# Antibody Fv designs against small ribosomal subunit protein uS15c

Target, small ribosomal subunit protein uS15c: MIKNLSVRPSLIPREQRGSVESQVCYLTGRIKRLTEHLDLHGRDYSSQRGLWKIVGKRKRLLIYLFKKDRLRYKSLIGQLDMRGPR

Starting Fv, numbered sequentially along each chain: VH: QVQLQESGPGLVKPSETLSLTCTVSGGPSSFRFRYWGWIRQPPGKGLEWIGSIFFDALTKYNPSLKSRVTISVDTSKNQFSLKMNSMTAADTAVYYCARLRNGKSGSKSGKPDTTEAYWGQGTLVTVSS VL: QSALTQPPSVSGAPGQRVAISCTGSSANIEAEMVVHWYQQLPRTAPKLLIYGNSGRPSGVPDRFSGSQSGTSASLVITGLQPEDEADYFCQSKVKDSSHWVFGTGTKVTVL

Predicted complex (target, then binder):
Amino acid sequence: MIKNLSVRPSLIPREQRGSVESQVCYLTGRIKRLTEHLDLHGRDYSSQRGLWKIVGKRKRLLIYLFKKDRLRYKSLIGQLDMRGPR
Amino acid sequence: QVQLQESGPGLVKPSETLSLTCTVSGGPSSFRFRYWGWIRQPPGKGLEWIGSIFFDALTKYNPSLKSRVTISVDTSKNQFSLKMNSMTAADTAVYYCARLRNGKSGSKSGKPDTTEAYWGQGTLVTVSS
Amino acid sequence: QSALTQPPSVSGAPGQRVAISCTGSSANIEAEMVVHWYQQLPRTAPKLLIYGNSGRPSGVPDRFSGSQSGTSASLVITGLQPEDEADYFCQSKVKDSSHWVFGTGTKVTVL
């Protein structure tokens, strides 16, 4: 039985690929990597600007999802262990 | 020159929520893209890291406290805050806010100075009926 | 339960050399650990003493030095002065995370 290969390790179901949730998860991964990079390279101003842009993009997507579907918003925030305002 | 100042109540009743705010002087460039943290020290004991925040981007928490701690930031006021639910007598401590360093390099090549890494003066929080 | 262990106390006479170890377990601390050291004078807030294993902030005397090897670090005070009597804490991060951990603390006594 090779059925375990069909189980995705992602927290986001396959049918939500390309969704707001998928974009937020992708941006969250990038934010984590850039924050780790900036911890070691605090004077990398190009990466600072990049981080600022993607944090803003993620925030706008979360605001959109909050207005569009409160249940999906709450589920996403819980999956990502995020806290804070809308 | 950057200074940190804690503010909030010194006395909290058991089961209530502690709310502290740290104000960072020196303008927005002194606040952005920095690790800011909360640390506590029970009387006569060592330092315990509570959590930290990197700008308005990433928050990390001590796993032993994570379920009852929230750290947030207000970049327009150069402030970051701590909320800790369900306080008990074991939470009596001096609470510090601090600028945290995690990597080898700072914003300058060569030697940094003491103004790049510092702590607030601390505020004693007593949990008592 | 700290991942970083320090001796509880060390002592020396004025002018002597003292060393404070900061030992991490390989299970919890990366072999290329980055360690910061803080000095806490009596009834004051801690202040940064050494950053990035060996860097010295402006205003910190050169008699303070730091080093690191593997999952261990050391703070050395040469030419010990009465004003060096304080608590000293190392700080690093837990393996595979950005969770901070402080060492257990060392009280330096000047005899």
């Amino acid at each position: 039985m090779i059925k375990n290969l069909s189980v995705r390790p992602s927290l986001i179901p396959r049918e939500q690929r390309g969704s707001v949730e998928s974009q937020v998860c992708y941006l969250t991964g990038r934010i984590k990597r850039l924050t780790e990079h900036l911890d070691l390279h605090g004077r990398d101003y190009s990466s600072q600007r990049g981080l600022w842009k993607i944090v803003g993009k993620r925030k706008r997507l979360l605001i959109y999802l909050f207005k569009k579907d409160r249940l999906r918003y709450k589920s996403l925030i819980g999956q990502l262990d995020m806290r804070g305002p809308r | 020159q950057v200074q940190l100042q804690e503010s909030g109540p010194g006395l909290v009743k058991p089961s209530e929520t502690l709310s502290l705010t740290c104000t960072v002087s020196g303008g927005p460039s002194s606040f952005r893209f920095r690790y800011w943290g909360w640390i506590r020290q029970p009387p006569g004991k060592g330092l315990e890291w509570i959590g930290s925040i990197f700008f308005d981007a990433l928050t990390k928490y001590n796993p032993s406290l994570k379920s009852r701690v929230t750290i947030s930031v207000d970049t327009s006021k150069n402030q970051f805050s701590l909320k800790m639910n369900s306080m008990t007598a074991a939470d009596t401590a001096v609470y510090y806010c601090a600028r945290l360093r995690n990597g080898k390099s700072g914003s300058k090549s060569g030697k940094p100075d003491t103004t790049e890494a510092y702590w607030g003066q601390g505020t004693l929080v007593t949990v008592s009926s | 339960q700290s991942a970083l262990t320090q001796p509880p106390s060390v002592s020396g006479a004025p002018g002597q050399r003292v060393a404070i170890s900061c030992t991490g377990s390989s299970a919890n601390i990366e072999a290329e650990m980055v360690v910061h050291w803080y000095q806490q004078l009596p009834r004051t807030a801690p202040k940064l003493l050494i950053y990035g294993n060996s860097g010295r902030p402006s205003g910190v005397p050169d008699r303070f030095s730091g080093s690191q090897s593997g999952t261990s670090a050391s703070l050395v005070i040469t030419g010990l002065q009465p004003e060096d009597e304080a608590d000293y804490f190392c700080q690093s991060k837990v393996k595979d995370s950005s969770h901070w951990v402080f060492g257990t603390g060392t009280k330096v006594t000047v005899l």

All structures and outcomes here were computed, and none was confirmed by experiment.

## 1. Heavy-chain G103S + K108S

Heavy-chain G103S + K108S, both in CDR-H3, left predicted binding about the same. Position 103 lost its light touch on target D39 and L40, while S108, unlike the lysine, reached the target and hydrogen-bonded to H41 and the L40 backbone. The starting Fv remained the template.

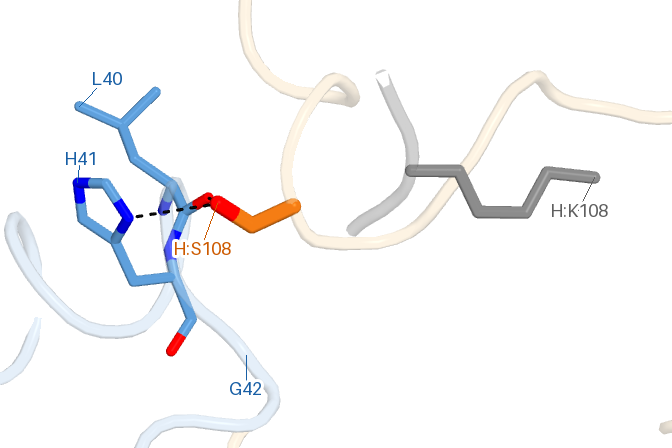
Heavy-chain K108S near target L40, H41 and G42, with the old binder laid onto the new pose (old side chain gray, new orange, target blue). These views use one predicted model apiece and draw its polar contacts as dashes; some don't hold up in repeat predictions, and the text doesn't count them.

## 2. Heavy-chain N102S

With heavy-chain N102S in CDR-H3, the Fv was expected to be a stronger binder. The asparagine had grazed target D39, and the serine grazed both E36 and D39, too small a change to explain the gain. Elsewhere, heavy-chain T59 formed a hydrogen bond to the target D81 backbone. This design became the template.

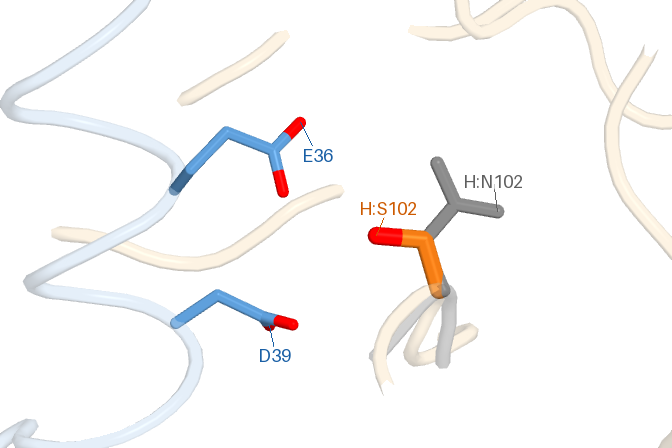
Heavy-chain N102S beside target E36 and D39, with the old binder laid onto the new pose.

## 3. Heavy-chain Y35F + S105P

Predicted binding grew stronger with heavy-chain Y35F + S105P. In CDR-H1, F35 gave up the tyrosine's hydrogen bonds to target T35 and E36, but still lay against T35 and D39 and bonded to D39 through its backbone. P105 in CDR-H3 newly brushed target L40. The pose shifted, bringing heavy-chain A57 against target L51 and heavy-chain L58 against I31, so better hydrophobic packing may have contributed. Both replacements were carried forward.

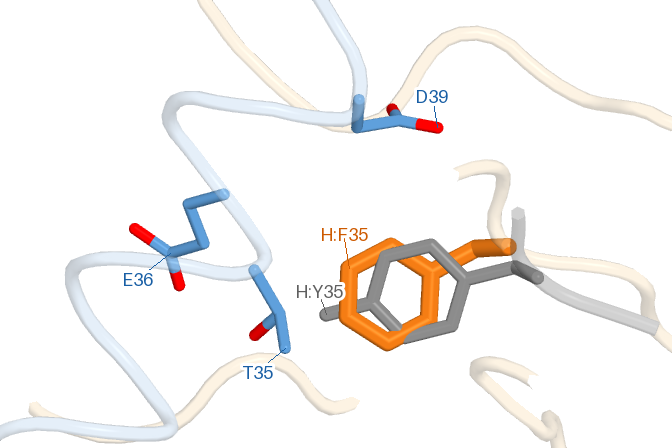
Heavy-chain Y35F with target T35, E36 and D39.

## 4. Heavy-chain F54L + L100R

Heavy-chain F54L + L100R made predicted binding much weaker. The CDR-H2 phenylalanine had covered target T35, L38, D39 and L51, whereas leucine reached only T35. R100 in CDR-H3 turned a faint contact with D39 into a salt bridge, but the pose moved and put heavy-chain K60 near the like-charged target K32. Either replacement could have been responsible, and neither was kept.

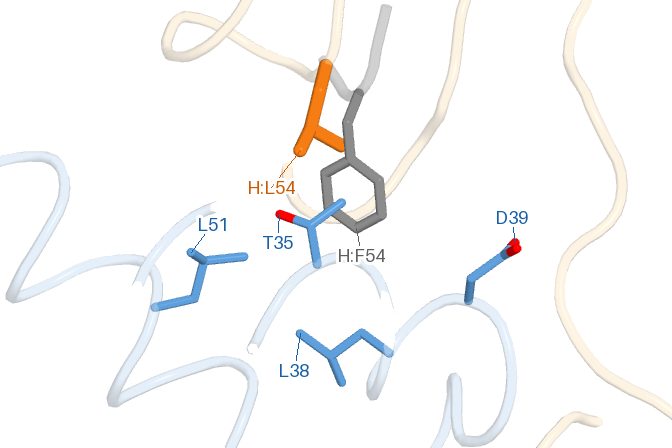
Heavy-chain F54L with target T35, L38, D39 and L51.

## 5. Heavy-chain L58Y + light-chain K93Y + D96S

Heavy-chain L58Y + light-chain K93Y + D96S gave an Fv expected to be a stronger binder. Y58 in CDR-H2 rested against target I31 and K32, as leucine had. In CDR-L3, Y93 traded a salt bridge with target E36 for a hydrogen bond and packing, while position 96 stayed clear of the target. The pose shifted, drawing heavy-chain K60 and Y61 to target D81 and heavy-chain T70 to R83, as part of CDR-H3 left L40. No replacement could be credited alone, and all three entered the template.

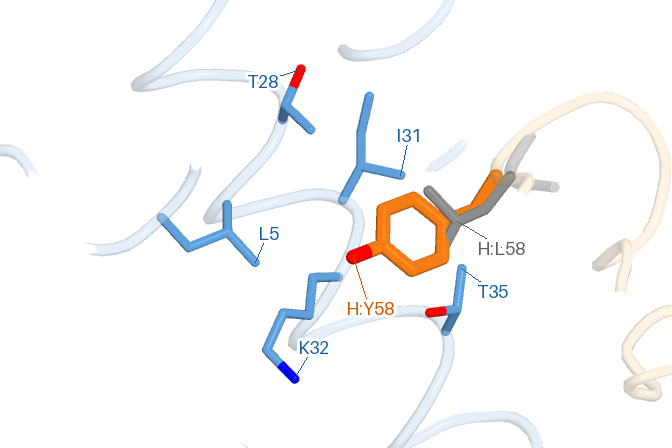
Heavy-chain L58Y with target T28, I31, K32 and T35.

## 6. Light-chain S97T

Light-chain S97T made no real difference to predicted binding. The CDR-L3 serine had no lasting contact, and threonine only skimmed target K32, so the extra methyl group apparently had little to act on. The template was unchanged.

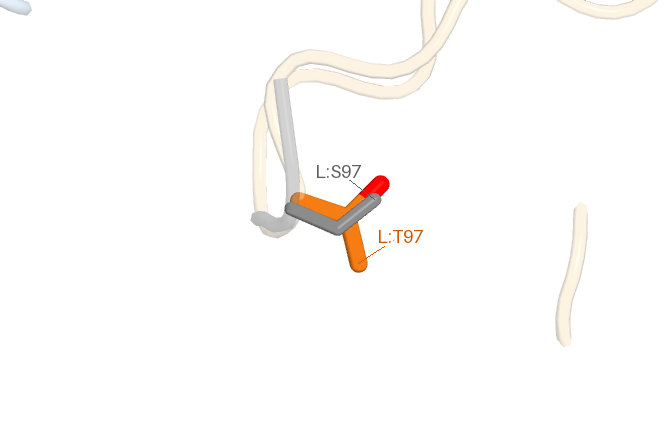
Light-chain S97T, with no target residue close enough to be drawn.

## 7. Heavy-chain T59I + R101A + K104A

After heavy-chain T59I + R101A + K104A, the Fv was expected to be a far weaker binder. It could not be placed reliably on the target, leaving its new contacts unknown. In the template, T59 had hydrogen-bonded to the target D81 backbone, R101 had formed a salt bridge with D39, and K104 had brushed L40. Removing a hydroxyl and positive charge plausibly cost those polar interactions. The design was dropped.

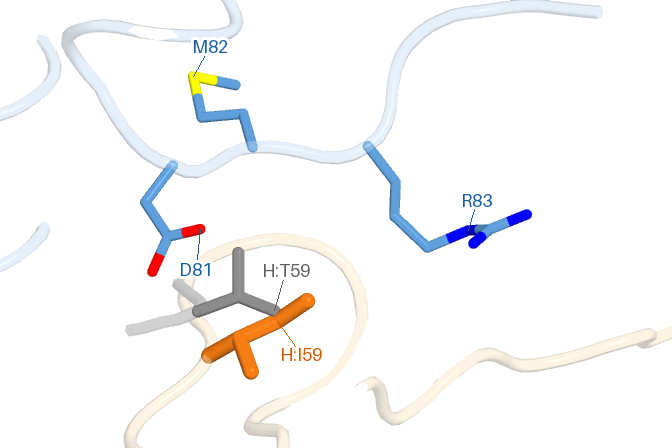
Heavy-chain T59I with target D81, M82 and R83.

## 8. Heavy-chain P28S + light-chain K95R

Predicted binding held about level with heavy-chain P28S + light-chain K95R. Position 28 in CDR-H1 was away from the target before and after. Position 95 in CDR-L3 bonded to target K32 through its backbone, which arginine did just as lysine had. Light-chain S98 lost its hydrogen bond to K32 at no evident cost. The template stayed.

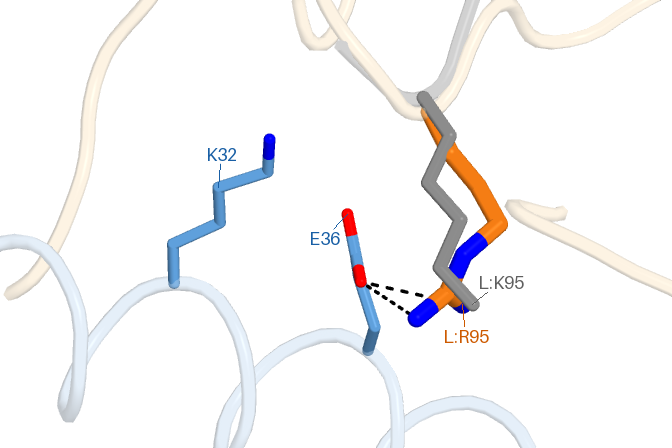
Light-chain K95R near target K32 and E36.

## 9. Heavy-chain Y58K + L100Y

Heavy-chain Y58K + L100Y was expected to be a much weaker binder, and its position on the target was too uncertain to read contacts. Y58 had lain against target I31 and K32, where a lysine might be repelled by K32. L100 had only grazed D39, but as in design 4, a larger residue there accompanied a steep decline. Neither replacement was retained.

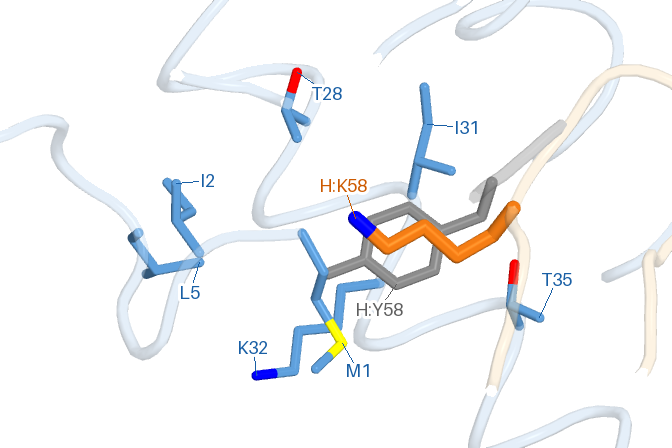
Heavy-chain Y58K with target T28, I31, K32 and T35.

## 10. Heavy-chain F54V + Y58Q

For heavy-chain F54V + Y58Q, predicted binding was essentially unchanged. V54 kept only target T35 from the phenylalanine's broad patch, and Q58 left I31 to touch K32 and T35 lightly. New packing may have compensated, with heavy-chain R32 against target W52, heavy-chain F35 against E36 and heavy-chain F55 against V55. Neither aromatic ring appeared indispensable, which cast suspicion on L100R in design 4. The template was retained.

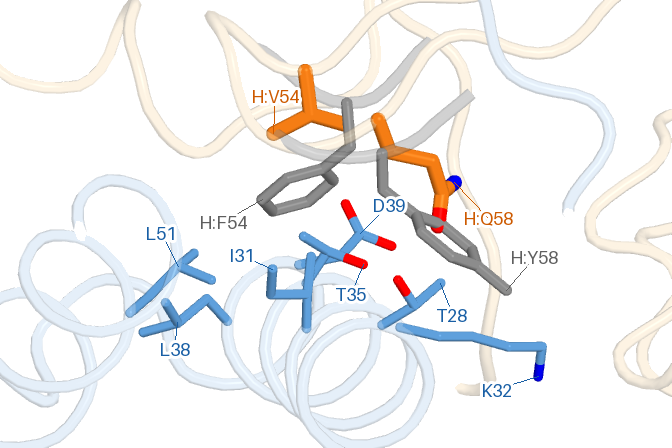
Heavy-chain F54V + Y58Q with target I31, K32, T35, L38, D39 and L51.

## 11. Heavy-chain Y61V

Heavy-chain Y61V, in CDR-H2, weakened predicted binding. Valine kept the backbone hydrogen bond and packing with target D81 but no longer reached R83. Heavy-chain T59 and K60 also lost hold of D81, and heavy-chain K66 lost its backbone bond to R83. The larger ring probably helped steady this target loop, and Y61 stayed in the template.

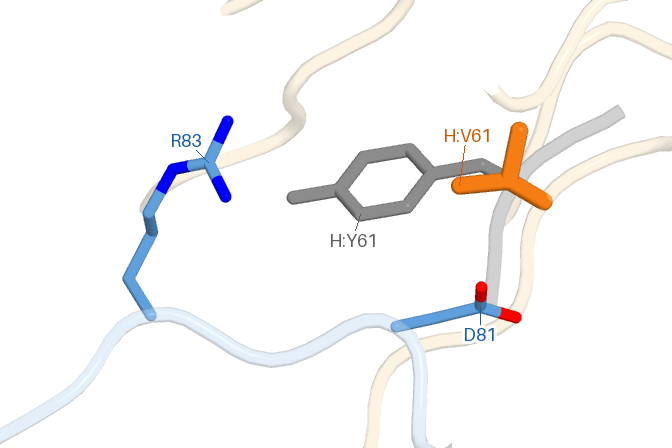
Heavy-chain Y61V with target D81 and R83.

## 12. Heavy-chain F33L + R99Y

The Fv with heavy-chain F33L + R99Y was expected to be a weaker binder. F33 in CDR-H1 had spanned target L38, Q48 and L51, while leucine met only Q48. In CDR-H3, the neutral Y99 merely brushed target D39, where arginine had formed a salt bridge. Lost hydrophobic contact and lost charge pairing could each have mattered. The design was set aside.

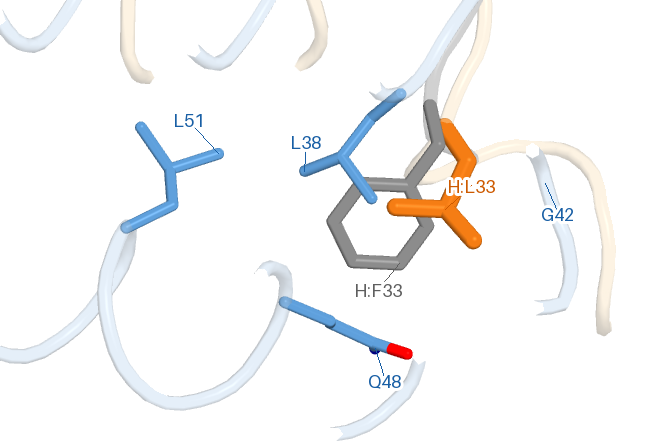
Heavy-chain F33L with target L38, Q48 and L51.

## 13. Heavy-chain S102L + G103L + light-chain Y93R

Predicted binding became far weaker with heavy-chain S102L + G103L + light-chain Y93R. In the template, S102 had hydrogen-bonded to target D39 through both side chain and backbone, but L102 only skimmed D39 and L40. L103 grazed L40 and lost glycine's touch on D39. R93 hardly met target E36 despite its opposite charge, giving up the tyrosine's hydrogen bond and packing. Bulky, nonpolar leucines probably suited the D39 carboxylate poorly. Nothing was carried forward.

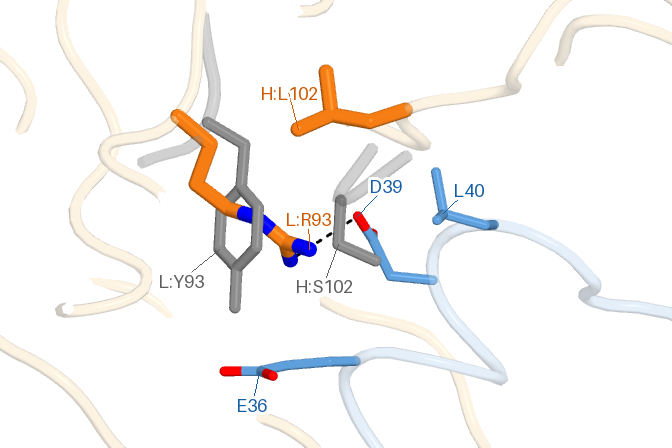
Heavy-chain S102L + light-chain Y93R near target E36, D39 and L40, with the old binder laid onto the new pose.

## 14. Heavy-chain F54M + T59K + Y61K

Heavy-chain F54M + T59K + Y61K, all in CDR-H2, was expected to be a much weaker binder. M54 reached only target T35, and neither lysine kept the earlier contacts with the D81–R83 loop. The pose shifted, and heavy-chain K66 lost its hydrogen bonds to target G78 and R83. Since a similar loss at position 54 was tolerated in design 10, release of the loop seemed the likelier cause. The template stood.

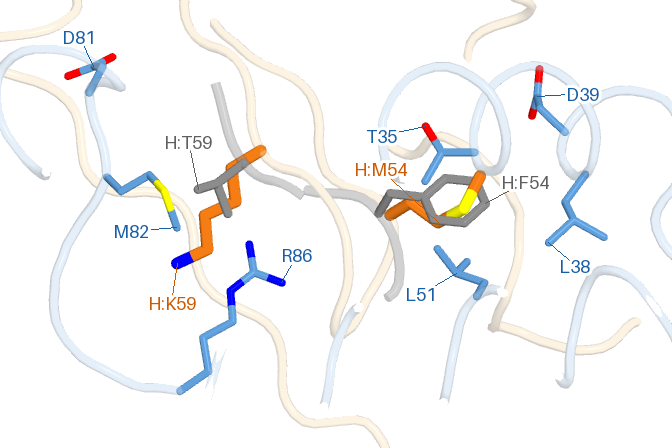
Heavy-chain F54M + T59K with target T35, L38, D39, L51 and D81.

## 15. Heavy-chain R34T + G103T

With heavy-chain R34T + G103T, predicted binding was much weaker. Position 34 in CDR-H1 lost its slight contact with target D39, and position 103 moved from D39 and L40 to rest against Q48. In the shifted pose, heavy-chain F33 left target L51, and hydrogen bonds to the G78 and D81 backbones disappeared. The original residues had made little contact, so they may instead have supported loop shape. Both were kept.

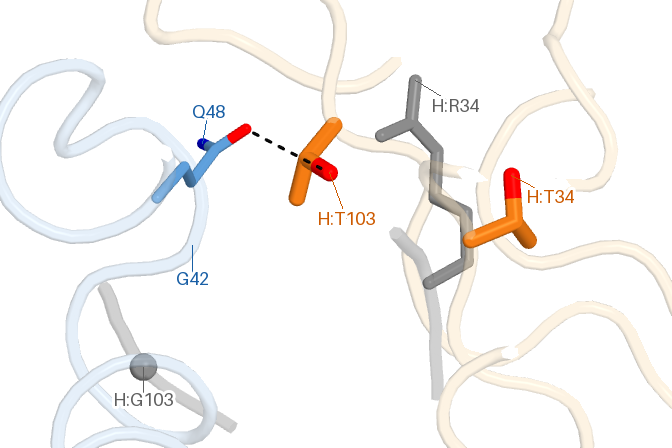
Heavy-chain G103T + R34T near target G42 and Q48, with the old binder laid onto the new pose.

## 16. Heavy-chain F33L + T59I + light-chain Y93K

Heavy-chain F33L + T59I + light-chain Y93K yielded weaker predicted binding. L33 again reached only target Q48. I59, lacking a hydroxyl, lost the bond to the D81 backbone and just brushed D81 and R83. K93 barely met target E36 and did not recover its earlier salt bridge. Each replacement thinned a different contact, so the decline could not be assigned to one. The template was unchanged.

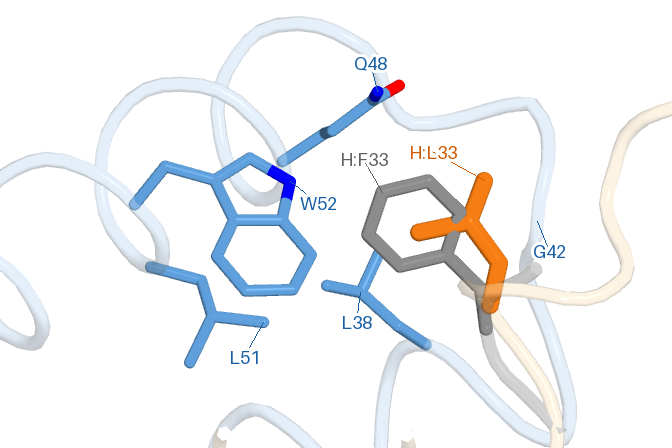
Heavy-chain F33L with target L38, Q48, L51 and W52.

## 17. Heavy-chain F35M + S102D

Heavy-chain F35M + S102D produced an Fv expected to be a far weaker binder. M35 lost the ring's packing against target T35 and only grazed D39. D102 kept the backbone bond to D39 but replaced serine's side-chain hydrogen bond with a nearby negative charge, probably causing repulsion. The design was not adopted.

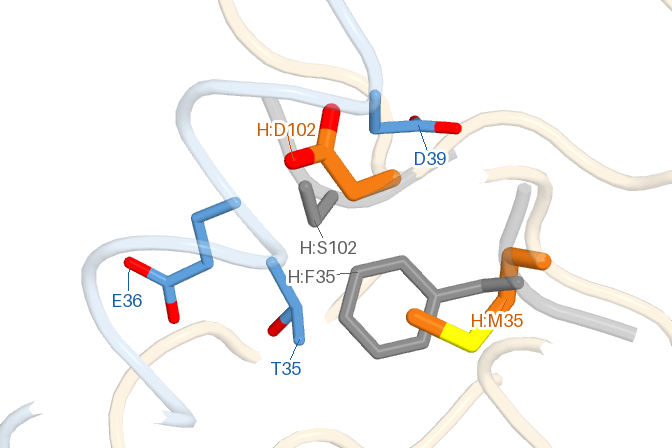
Heavy-chain S102D + F35M with target T35, E36 and D39.

## Best design

Design 5 was the best overall, with a confidently modelled interface and far stronger predicted binding than the start. It carried heavy-chain Y35F + L58Y + N102S + S105P and light-chain K93Y + D96S.

Final Fv: VH: QVQLQESGPGLVKPSETLSLTCTVSGGPSSFRFRFWGWIRQPPGKGLEWIGSIFFDAYTKYNPSLKSRVTISVDTSKNQFSLKMNSMTAADTAVYYCARLRSGKPGSKSGKPDTTEAYWGQGTLVTVSS VL: QSALTQPPSVSGAPGQRVAISCTGSSANIEAEMVVHWYQQLPRTAPKLLIYGNSGRPSGVPDRFSGSQSGTSASLVITGLQPEDEADYFCQSYVKSSSHWVFGTGTKVTVL

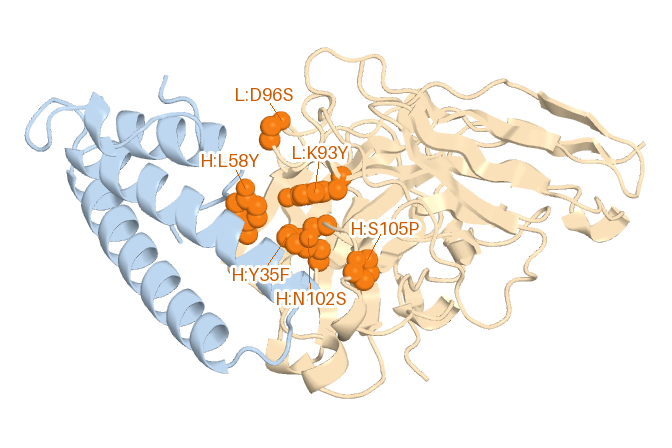
The final complex, with the target pale blue, the binder pale orange and side chains that differ from the start as orange spheres.

## What the predictions favored

Around target D39, the predictions favored positive charge at heavy-chain 99 and 101 and a small hydroxyl side chain at 102. Across target T35, L38, Q48 and L51, they favored phenylalanine at heavy-chain 33 and 35, with position 54 more tolerant. Tyrosines at heavy-chain 58 and light-chain 93 suited target I31/K32 and E36, respectively, although glutamine was tolerated at 58 alongside F54V. The target's D81–R83 loop was best held by heavy-chain T59 and Y61, supported by framework K66.

The predictions argued against shrinking heavy-chain Y61, placing an acid or bulky hydrophobes beside target D39, enlarging heavy-chain L100, going beyond serine at 103, or putting lysine at 58, 59 or 61. Most of these preferences were inferred from combined replacements, and only heavy-chain N102S and Y61V changed predicted binding when tried alone.